The target is a bacterial antitoxin of the MqsA family, part of a type II toxin-antitoxin system. The site considered here spans a helix, neighbouring strands and several loops, and it mixes nonpolar side chains with many acidic ones.

Target sequence: MKCVICKHGETKPGLVTVTLERDECIIIIKKFPAEVCDNCGEYYLSDSITEQVLERAEIAVNNGAEVEIIRYAA

The binder is a helical miniprotein of 84 residues that meets this site with its second and third helices.

Starting sequence: SEALKRARALMDAMIEEARTKDMSKKEFLALHREFQTSALVIGKDEIIRMRANGASEGAIKRMMRSIYEIMVAFEEELADIPPS

Predicted starting complex, target first:
């Protein structure tokens, strides 16, 4: 799709790192599939991928980690 | 729910900031990433709370979809703001 932030690039499938920091917990999800702008590098999540990010973040918090690094299974 | 109200209130505040300040392209990118992160954190916290209260899987999935829709709405609002 056309990037809605920079309005110049097109998004392509890519892998990104998502970092969530709240309540003294840092969750890093690596190799996360997303649509990535080929001009500005901004990423966009789909509905299904958003669901998976939320579920993996929940698991990390429930494990009680202060820092959790998760690889999204490719 | 209160989590979705918080996410929408945050969206409104950040969009208002973007509309009233002279932001660069880098600042727009940072704002988008900041909101994505905040919305995902709000959603994650709400999943934890909903499961603790015995919420159904369907209610949780609807909440997750609502978080996605709020993130899309934020992107649409940003897309409507001309870059400096």
């Amino acid at each position: 799709m056309k990037c809605v932030i920079c309005k110049h690039g097109e998004t392509k499938p890519g892998l990104v790192t998502v970092t969530l920091e709240r309540d003294e917990c840092i969750i890093i999800i690596k190799k996360f599939p997303a649509e990535v702008c080929d001009n500005c590098g901004e990423y966009y999540l789909s509905d299904s991928i958003t669901e998976q990010v939320l579920e993996r973040a929940e698991i990390a918090v429930n494990n009680g980690a202060e820092v959790e690094i998760i690889r999204y299974a490719a | 729910s209160e989590a979705l109200k918080r996410a929408r209130a945050l969206m409104d505040a950040m969009i208002e900031e973007a509309r009233t300040k002279d932001m660069s392209k880098k600042e727009f990118l940072a704002l988008h990433r900041e909101f994505q992160t905040s919305a995902l954190v709000i959603g994650k916290d709400e999943i934890i709370r909903m499961r603790a209260n015995g919420a159904s899987e369907g209610a949780i999935k609807r909440m997750m979809r609502s978080i996605y829709e709020i993130m899309v709405a934020f992107e649409e609002e940003l897309a409507d703001i001309p870059p400096s």

Every structure and outcome described here comes from computation, and none from measurement. Each design makes one swap in the template, meaning the best sequence so far, and is compared with it.

## Design 1: glutamine in place of Ile48

Ile48, on the binder's second helix, rests against Glu58 and Val61 of the target helix. With glutamine there, computed binding is about the same. The new side chain keeps both contacts and adds a hydrogen bond to the target's Asn62, while binder Ile47 loses touch with Glu58. An added hydrogen bond may bring little when water could satisfy the same groups. The template stays as it is.

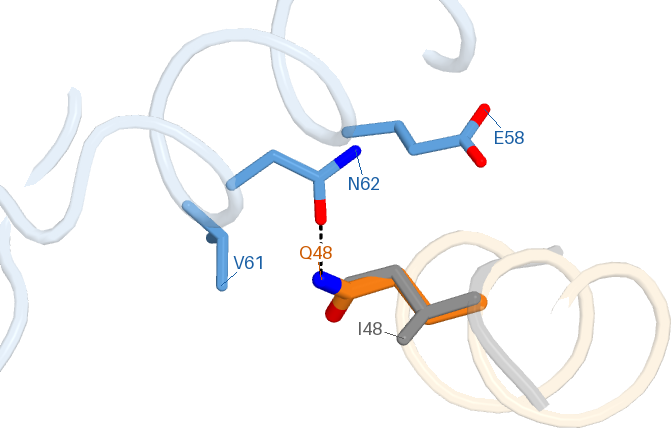
Glutamine (orange) in place of Ile48 (gray), with target residues Glu58, Val61 and Asn62 in blue. Here and below, any dashes link polar atoms that lie close in one sampled model; the text goes by what most predictions agree on, which may be fewer bonds.

## Design 2: phenylalanine in place of Tyr68

On the third helix, the binder's Tyr68 lies against target Ser46, Asp47 and Thr50. Phenylalanine removes only its hydroxyl. The design comes out level in the prediction, and tyrosine is retained. The ring meets the same residues, which suggests that the hydroxyl is dispensable.

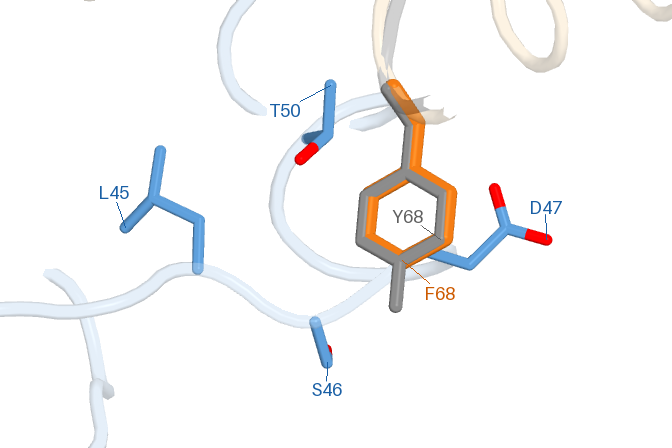
Phenylalanine in place of Tyr68, beside target Leu45, Ser46, Asp47 and Thr50.

## Design 3: leucine in place of Tyr68

This swap offers a branched aliphatic side chain where the ring meets target Ser46, Asp47 and Thr50. It is expected to reduce affinity greatly and is set aside. No reliable model of the complex emerges, so there are no new contacts to inspect. Since phenylalanine is tolerated, a flat ring probably matters more here than nonpolar character alone.

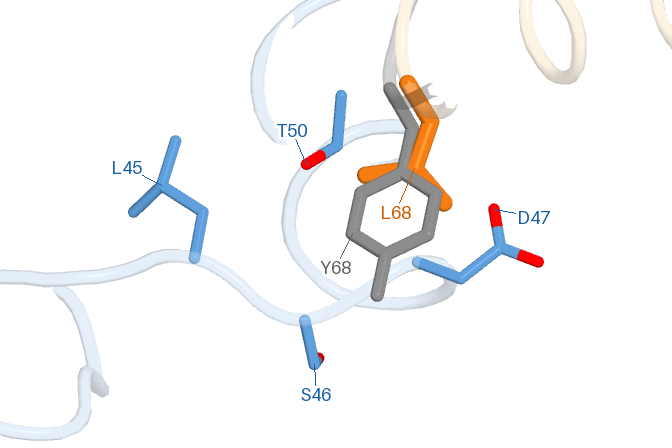
Leucine in place of Tyr68, laid onto the template's pose with target Leu45, Ser46, Asp47 and Thr50.

## Design 4: tyrosine in place of His32

His32, on the binder's second helix, sits among target Ile5, Glu42 and Tyr44 and forms a hydrogen bond with Glu42. The tyrosine design comes out far behind in the prediction, so histidine stays. The variant cannot be placed on the target with confidence. Its longer side chain may crowd this spot and be unable to reproduce the bond to Glu42.

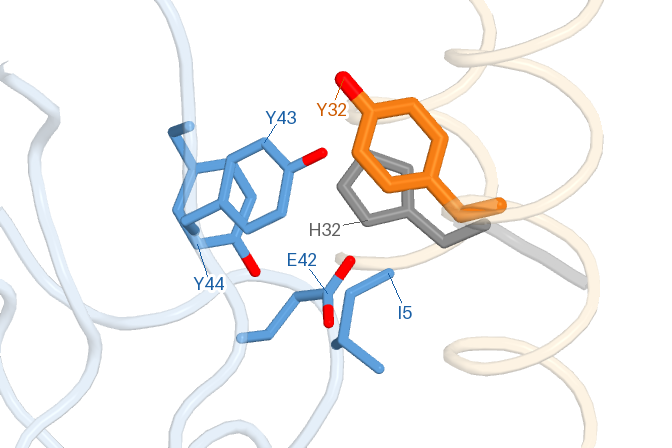
Tyrosine in place of His32, overlaid on the template's pose with target Ile5, Glu42, Tyr43 and Tyr44.

## Design 5: tyrosine in place of Lys61

From the third helix, binder Lys61 makes a salt bridge with the target's Glu51. Computed binding goes down sharply with tyrosine, and the swap is dropped. The bound arrangement is uncertain, but a bulky neutral ring is plausibly a poor substitute for a flexible, positive side chain facing an acidic surface.

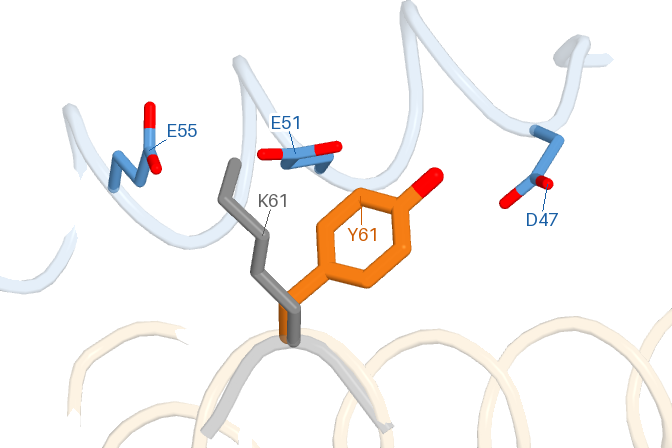
Tyrosine in place of Lys61, shown in the template's pose with target Asp47, Glu51 and Glu55.

## Design 6: glutamate in place of Ala79

Near the end of the third helix, binder Ala79 touches target Val4 and has a backbone hydrogen bond to target Lys7. The glutamate design is expected to be a much weaker binder and is not kept. It yields no dependable structure of the complex. One possible cause is the cost of pushing a charged group against the nonpolar Val4.

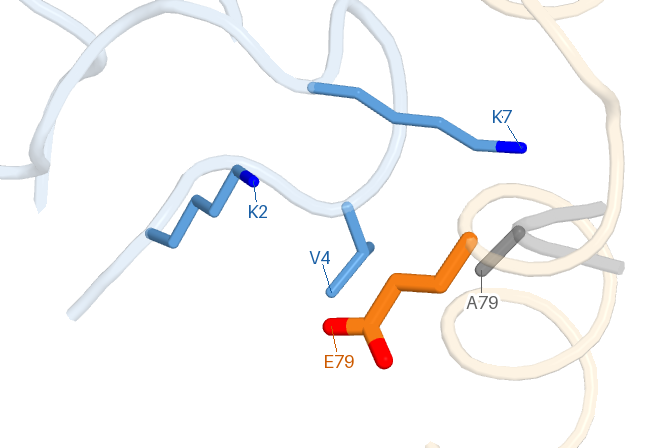
Glutamate in place of Ala79, laid onto the template's pose with target Lys2, Val4 and Lys7.

## Design 7: valine in place of Phe28

Phe28, on the binder's second helix, only grazes the target's Ile5. Valine leaves predicted affinity essentially unchanged, and the template stands. Although smaller, valine does settle against Ile5, so the large ring seems to contribute little to the interface.

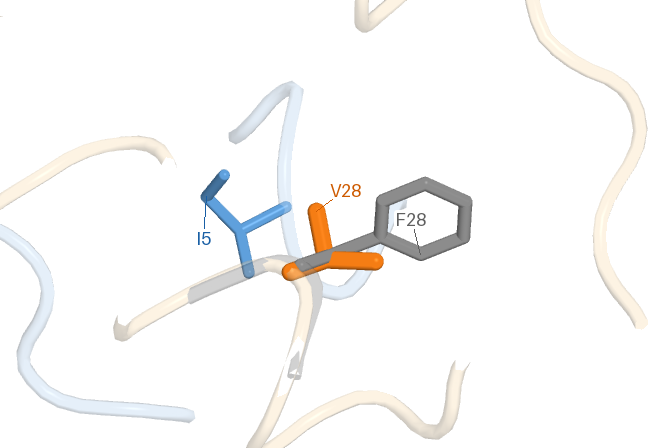
Valine in place of Phe28, next to target Ile5.

## Design 8: arginine in place of Leu29

The neighbouring binder residue, Leu29, lies against target Ile5, Cys40 and Glu42. Arginine is expected to enhance affinity greatly, and this design becomes the template. Arg29 donates hydrogen bonds to the target backbone at Cys40 and Gly41 and forms a salt bridge with Glu42. The likely lesson is that exposed backbone and an acidic side chain suit a long hydrogen-bond donor, whereas leucine can cover such groups without satisfying them.

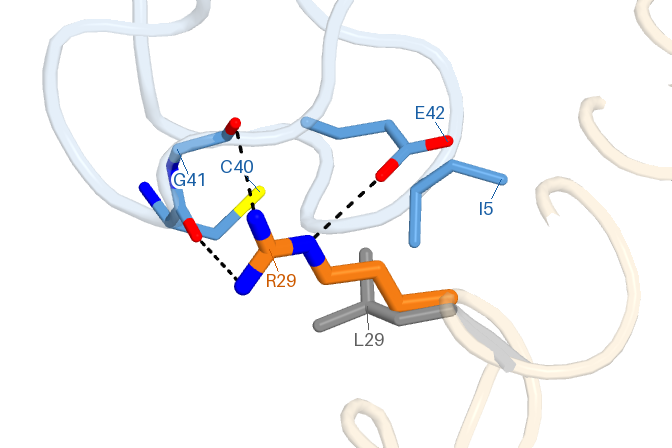
Arginine in place of Leu29, with target Ile5, Cys40, Gly41 and Glu42.

## Design 9: tryptophan in place of Lys44

Further along the second helix, binder Lys44 leans on target Ala57 and Val61. With tryptophan, computed binding holds steady, and the swap is not carried forward. The large ring keeps those contacts, reaches target Leu20, Glu21, Arg22, Cys25 and Ile27, and hydrogen bonds to the backbone of Ala57. Meanwhile, binder Val41, Ile48 and Ile67 each give up some contact. These losses may offset the gains, so a busier local interface need not be a better one.

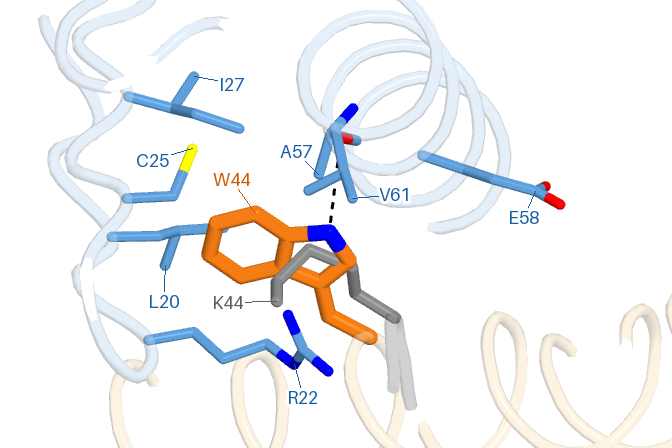
Tryptophan in place of Lys44, among target Leu20, Arg22, Cys25, Ile27, Ala57, Glu58 and Val61.

## Design 10: asparagine in place of Thr37

Thr37, in the middle of the binder's second helix, contacts target Leu20. The prediction puts asparagine about even with it, so threonine remains. Asparagine merely brushes the target strand at Thr19, Leu20 and Glu21, which implies that close packing at this position is not essential.

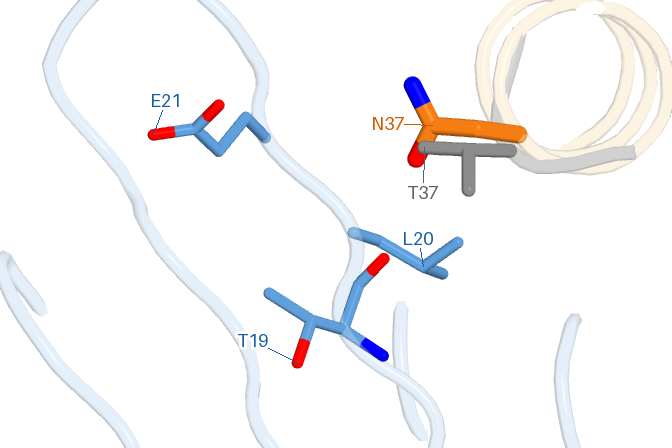
Asparagine in place of Thr37, near target Thr19, Leu20 and Glu21.

## Design 11: leucine in place of Lys44

The template still has Lys44 against the target's Ala57 and Val61. Leucine comes out ahead in the prediction and joins Arg29 in the template. It lies against target Ala57 and Glu58, and contacts elsewhere shift in both directions. A medium-sized nonpolar side chain may fit this stretch of helix best. Removing the charge is unlikely to be the whole explanation, because tryptophan does that too.

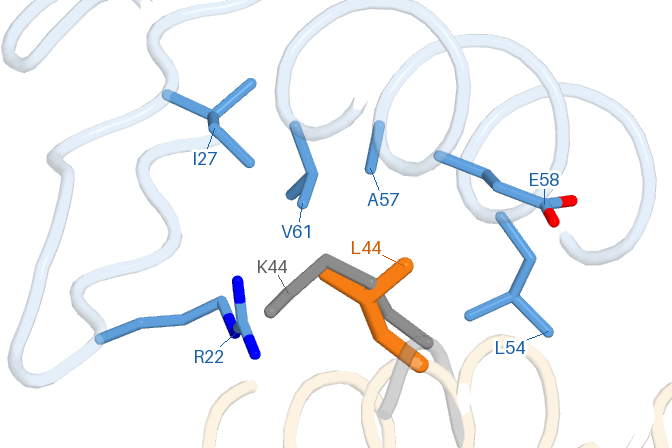
Leucine in place of Lys44, with target Arg22, Ile27, Leu54, Ala57, Glu58 and Val61.

## Design 12: histidine in place of Tyr68

Here a smaller, more polar ring replaces the tyrosine that covers target Ser46, Asp47 and Thr50. Expected affinity is much the same, and the template keeps tyrosine. Histidine preserves those contacts and adds hydrogen bonds to the target backbone at Leu45 and Asp47, while binder Met71 parts from Thr50. Taken with phenylalanine and leucine, this points to ring shape as the feature that counts.

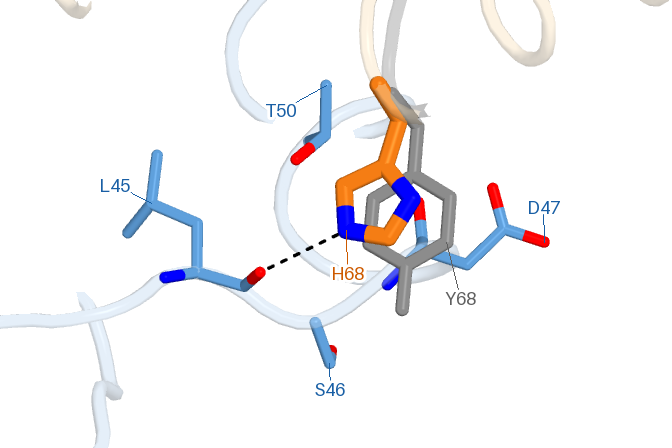
Histidine in place of Tyr68, beside target Leu45, Ser46, Asp47 and Thr50.

## Design 13: glutamate in place of Asp80

Asp80, at the end of the binder's third helix, has only a glancing contact with target Lys7. Lengthening it makes no real difference to computed binding, and the swap is left out. Glutamate finds no stable partner on the target, as might be expected at the fringe of the site.

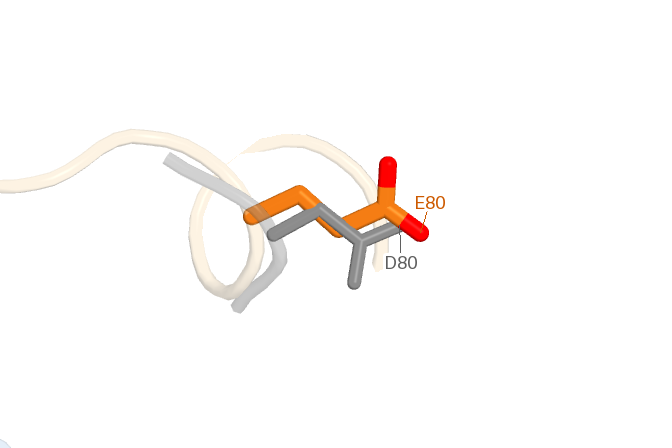
Glutamate in place of Asp80, with no target residue close enough to be drawn.

## Design 14: glutamine in place of Arg29

In the current template, Arg29 touches target Cys40 and Glu42 and hydrogen bonds to the Cys40 backbone. The glutamine design is expected to bind about equally well, so arginine stays. Glutamine keeps that backbone bond, adds one to Glu42 and touches target Ile5. Hydrogen bonding, more than positive charge, therefore seems to explain arginine's advantage over leucine.

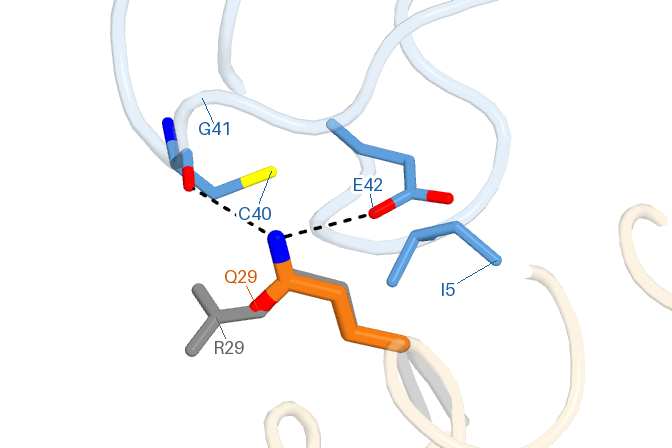
Glutamine in place of Arg29, with target Ile5, Cys40, Gly41 and Glu42.

## Design 15: valine in place of Ala79

This swap enlarges the binder alanine that meets target Val4 and bonds through the backbone to target Lys7. Predicted affinity hardly moves, and alanine is retained. Valine still touches Val4, and the backbone bond to Lys7 passes to binder Leu78. There appears to be room for modest nonpolar bulk, so glutamate's difficulty may lie in its charge or length.

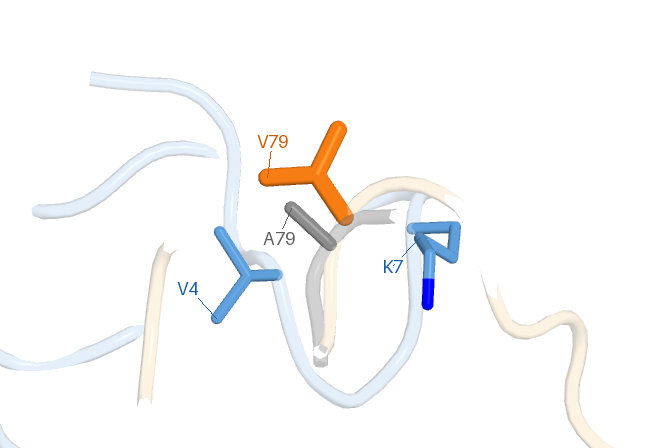
Valine in place of Ala79, near target Val4 and Lys7.

## Design 16: glutamine in place of Glu75

Glu75, on the binder's third helix, rests on the target's Tyr44. Its neutral counterpart ties with it in the prediction, leaving the template unchanged. Glutamine rests on the same ring, although binder Gln36 loses its contacts with target Tyr43. The negative charge at position 75 appears unnecessary.

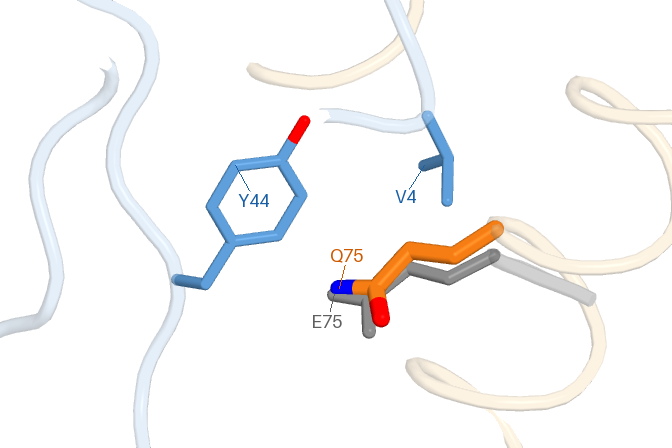
Glutamine in place of Glu75, with target Val4 and Tyr44.

## Design 17: valine in place of Lys25

Early in the second helix, binder Lys25 touches target Cys6 and forms a hydrogen bond with target His8. Computed binding goes up with valine, which enters the template. Val25 keeps only the Cys6 contact. Elsewhere, binder Arg29 regains contact with target Gly41, while binder Ala79 and Pro83 let go of target Lys7. These changes do not clearly explain the gain, though a short nonpolar side chain may suit Cys6.

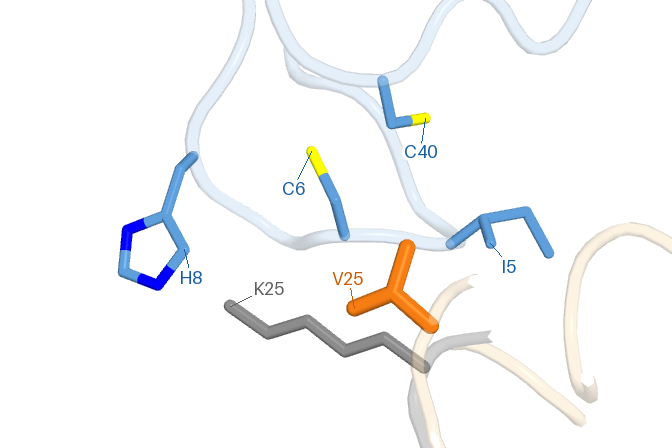
Valine in place of Lys25, beside target Ile5, Cys6, His8 and Cys40.

## Design 18: glutamine in place of Leu40

Leu40, on the binder's second helix, nestles among target Leu20, Val53 and Leu54. The glutamine design is expected to be a weaker binder, and leucine stays. Glutamine holds on to Leu20 alone. Its amide probably pays a price for leaving water, since these nonpolar side chains offer no hydrogen bonds in return.

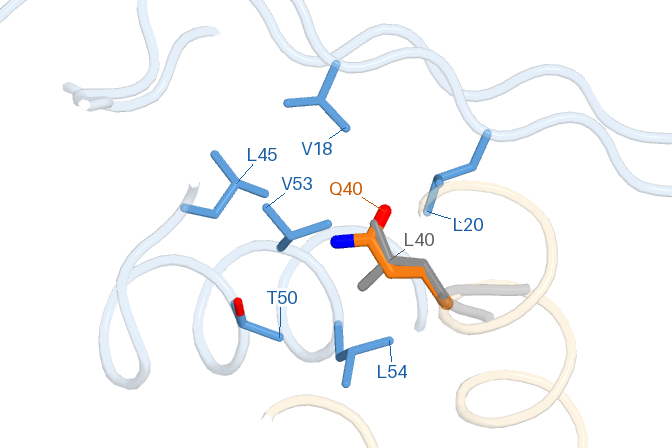
Glutamine in place of Leu40, among target Val18, Leu20, Leu45, Thr50, Val53 and Leu54.

## What the predictions favor

The best of the series is design 17, which carries valine in place of Lys25, arginine in place of Leu29 and leucine in place of Lys44. It comes out far ahead of the starting sequence in the prediction, and its interface is modelled with confidence.

Final sequence: SEALKRARALMDAMIEEARTKDMSVKEFRALHREFQTSALVIGLDEIIRMRANGASEGAIKRMMRSIYEIMVAFEEELADIPPS

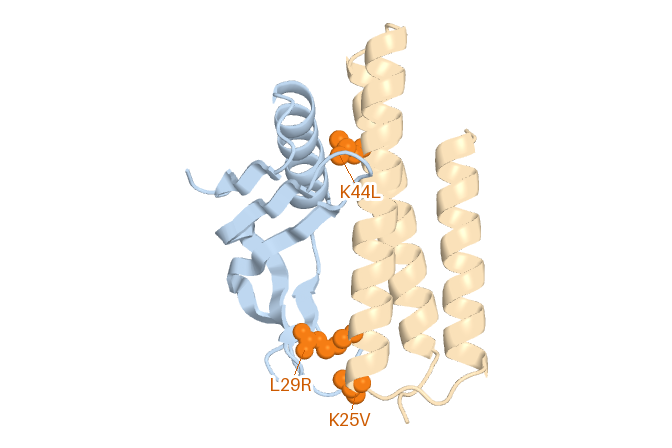
The whole final complex, with the target in pale blue, the binder in pale orange and the side chains that differ from the start as orange spheres.

Along the binder's second helix, the predictions favor two kinds of chemistry. Facing target Cys40, Gly41 and Glu42, they favor hydrogen bonding, from arginine or glutamine at position 29 and histidine at 32. Facing the target's Leu20 and the helix from Val53 to Ala57, they favor nonpolar packing, from leucines at 40 and 44. Valine is also preferred to lysine at binder position 25, beside target Cys6.

On the third helix, they favor keeping lysine at 61 opposite target Glu51 and Glu55. Binder position 68 calls for a flat ring, whether tyrosine, phenylalanine or histidine, and position 79 for a small nonpolar residue such as alanine or valine. The swaps tried at 28, 37, 48, 75 and 80 make little predicted difference.

The choices to avoid in the binder are leucine at 29 or 68, tyrosine at 32 or 61 and glutamate at 79, all with large predicted costs, and glutamine at 40, with a smaller one. Overall, the predictions favor side chains that match the local shape and polarity of this target over those that simply touch more of it.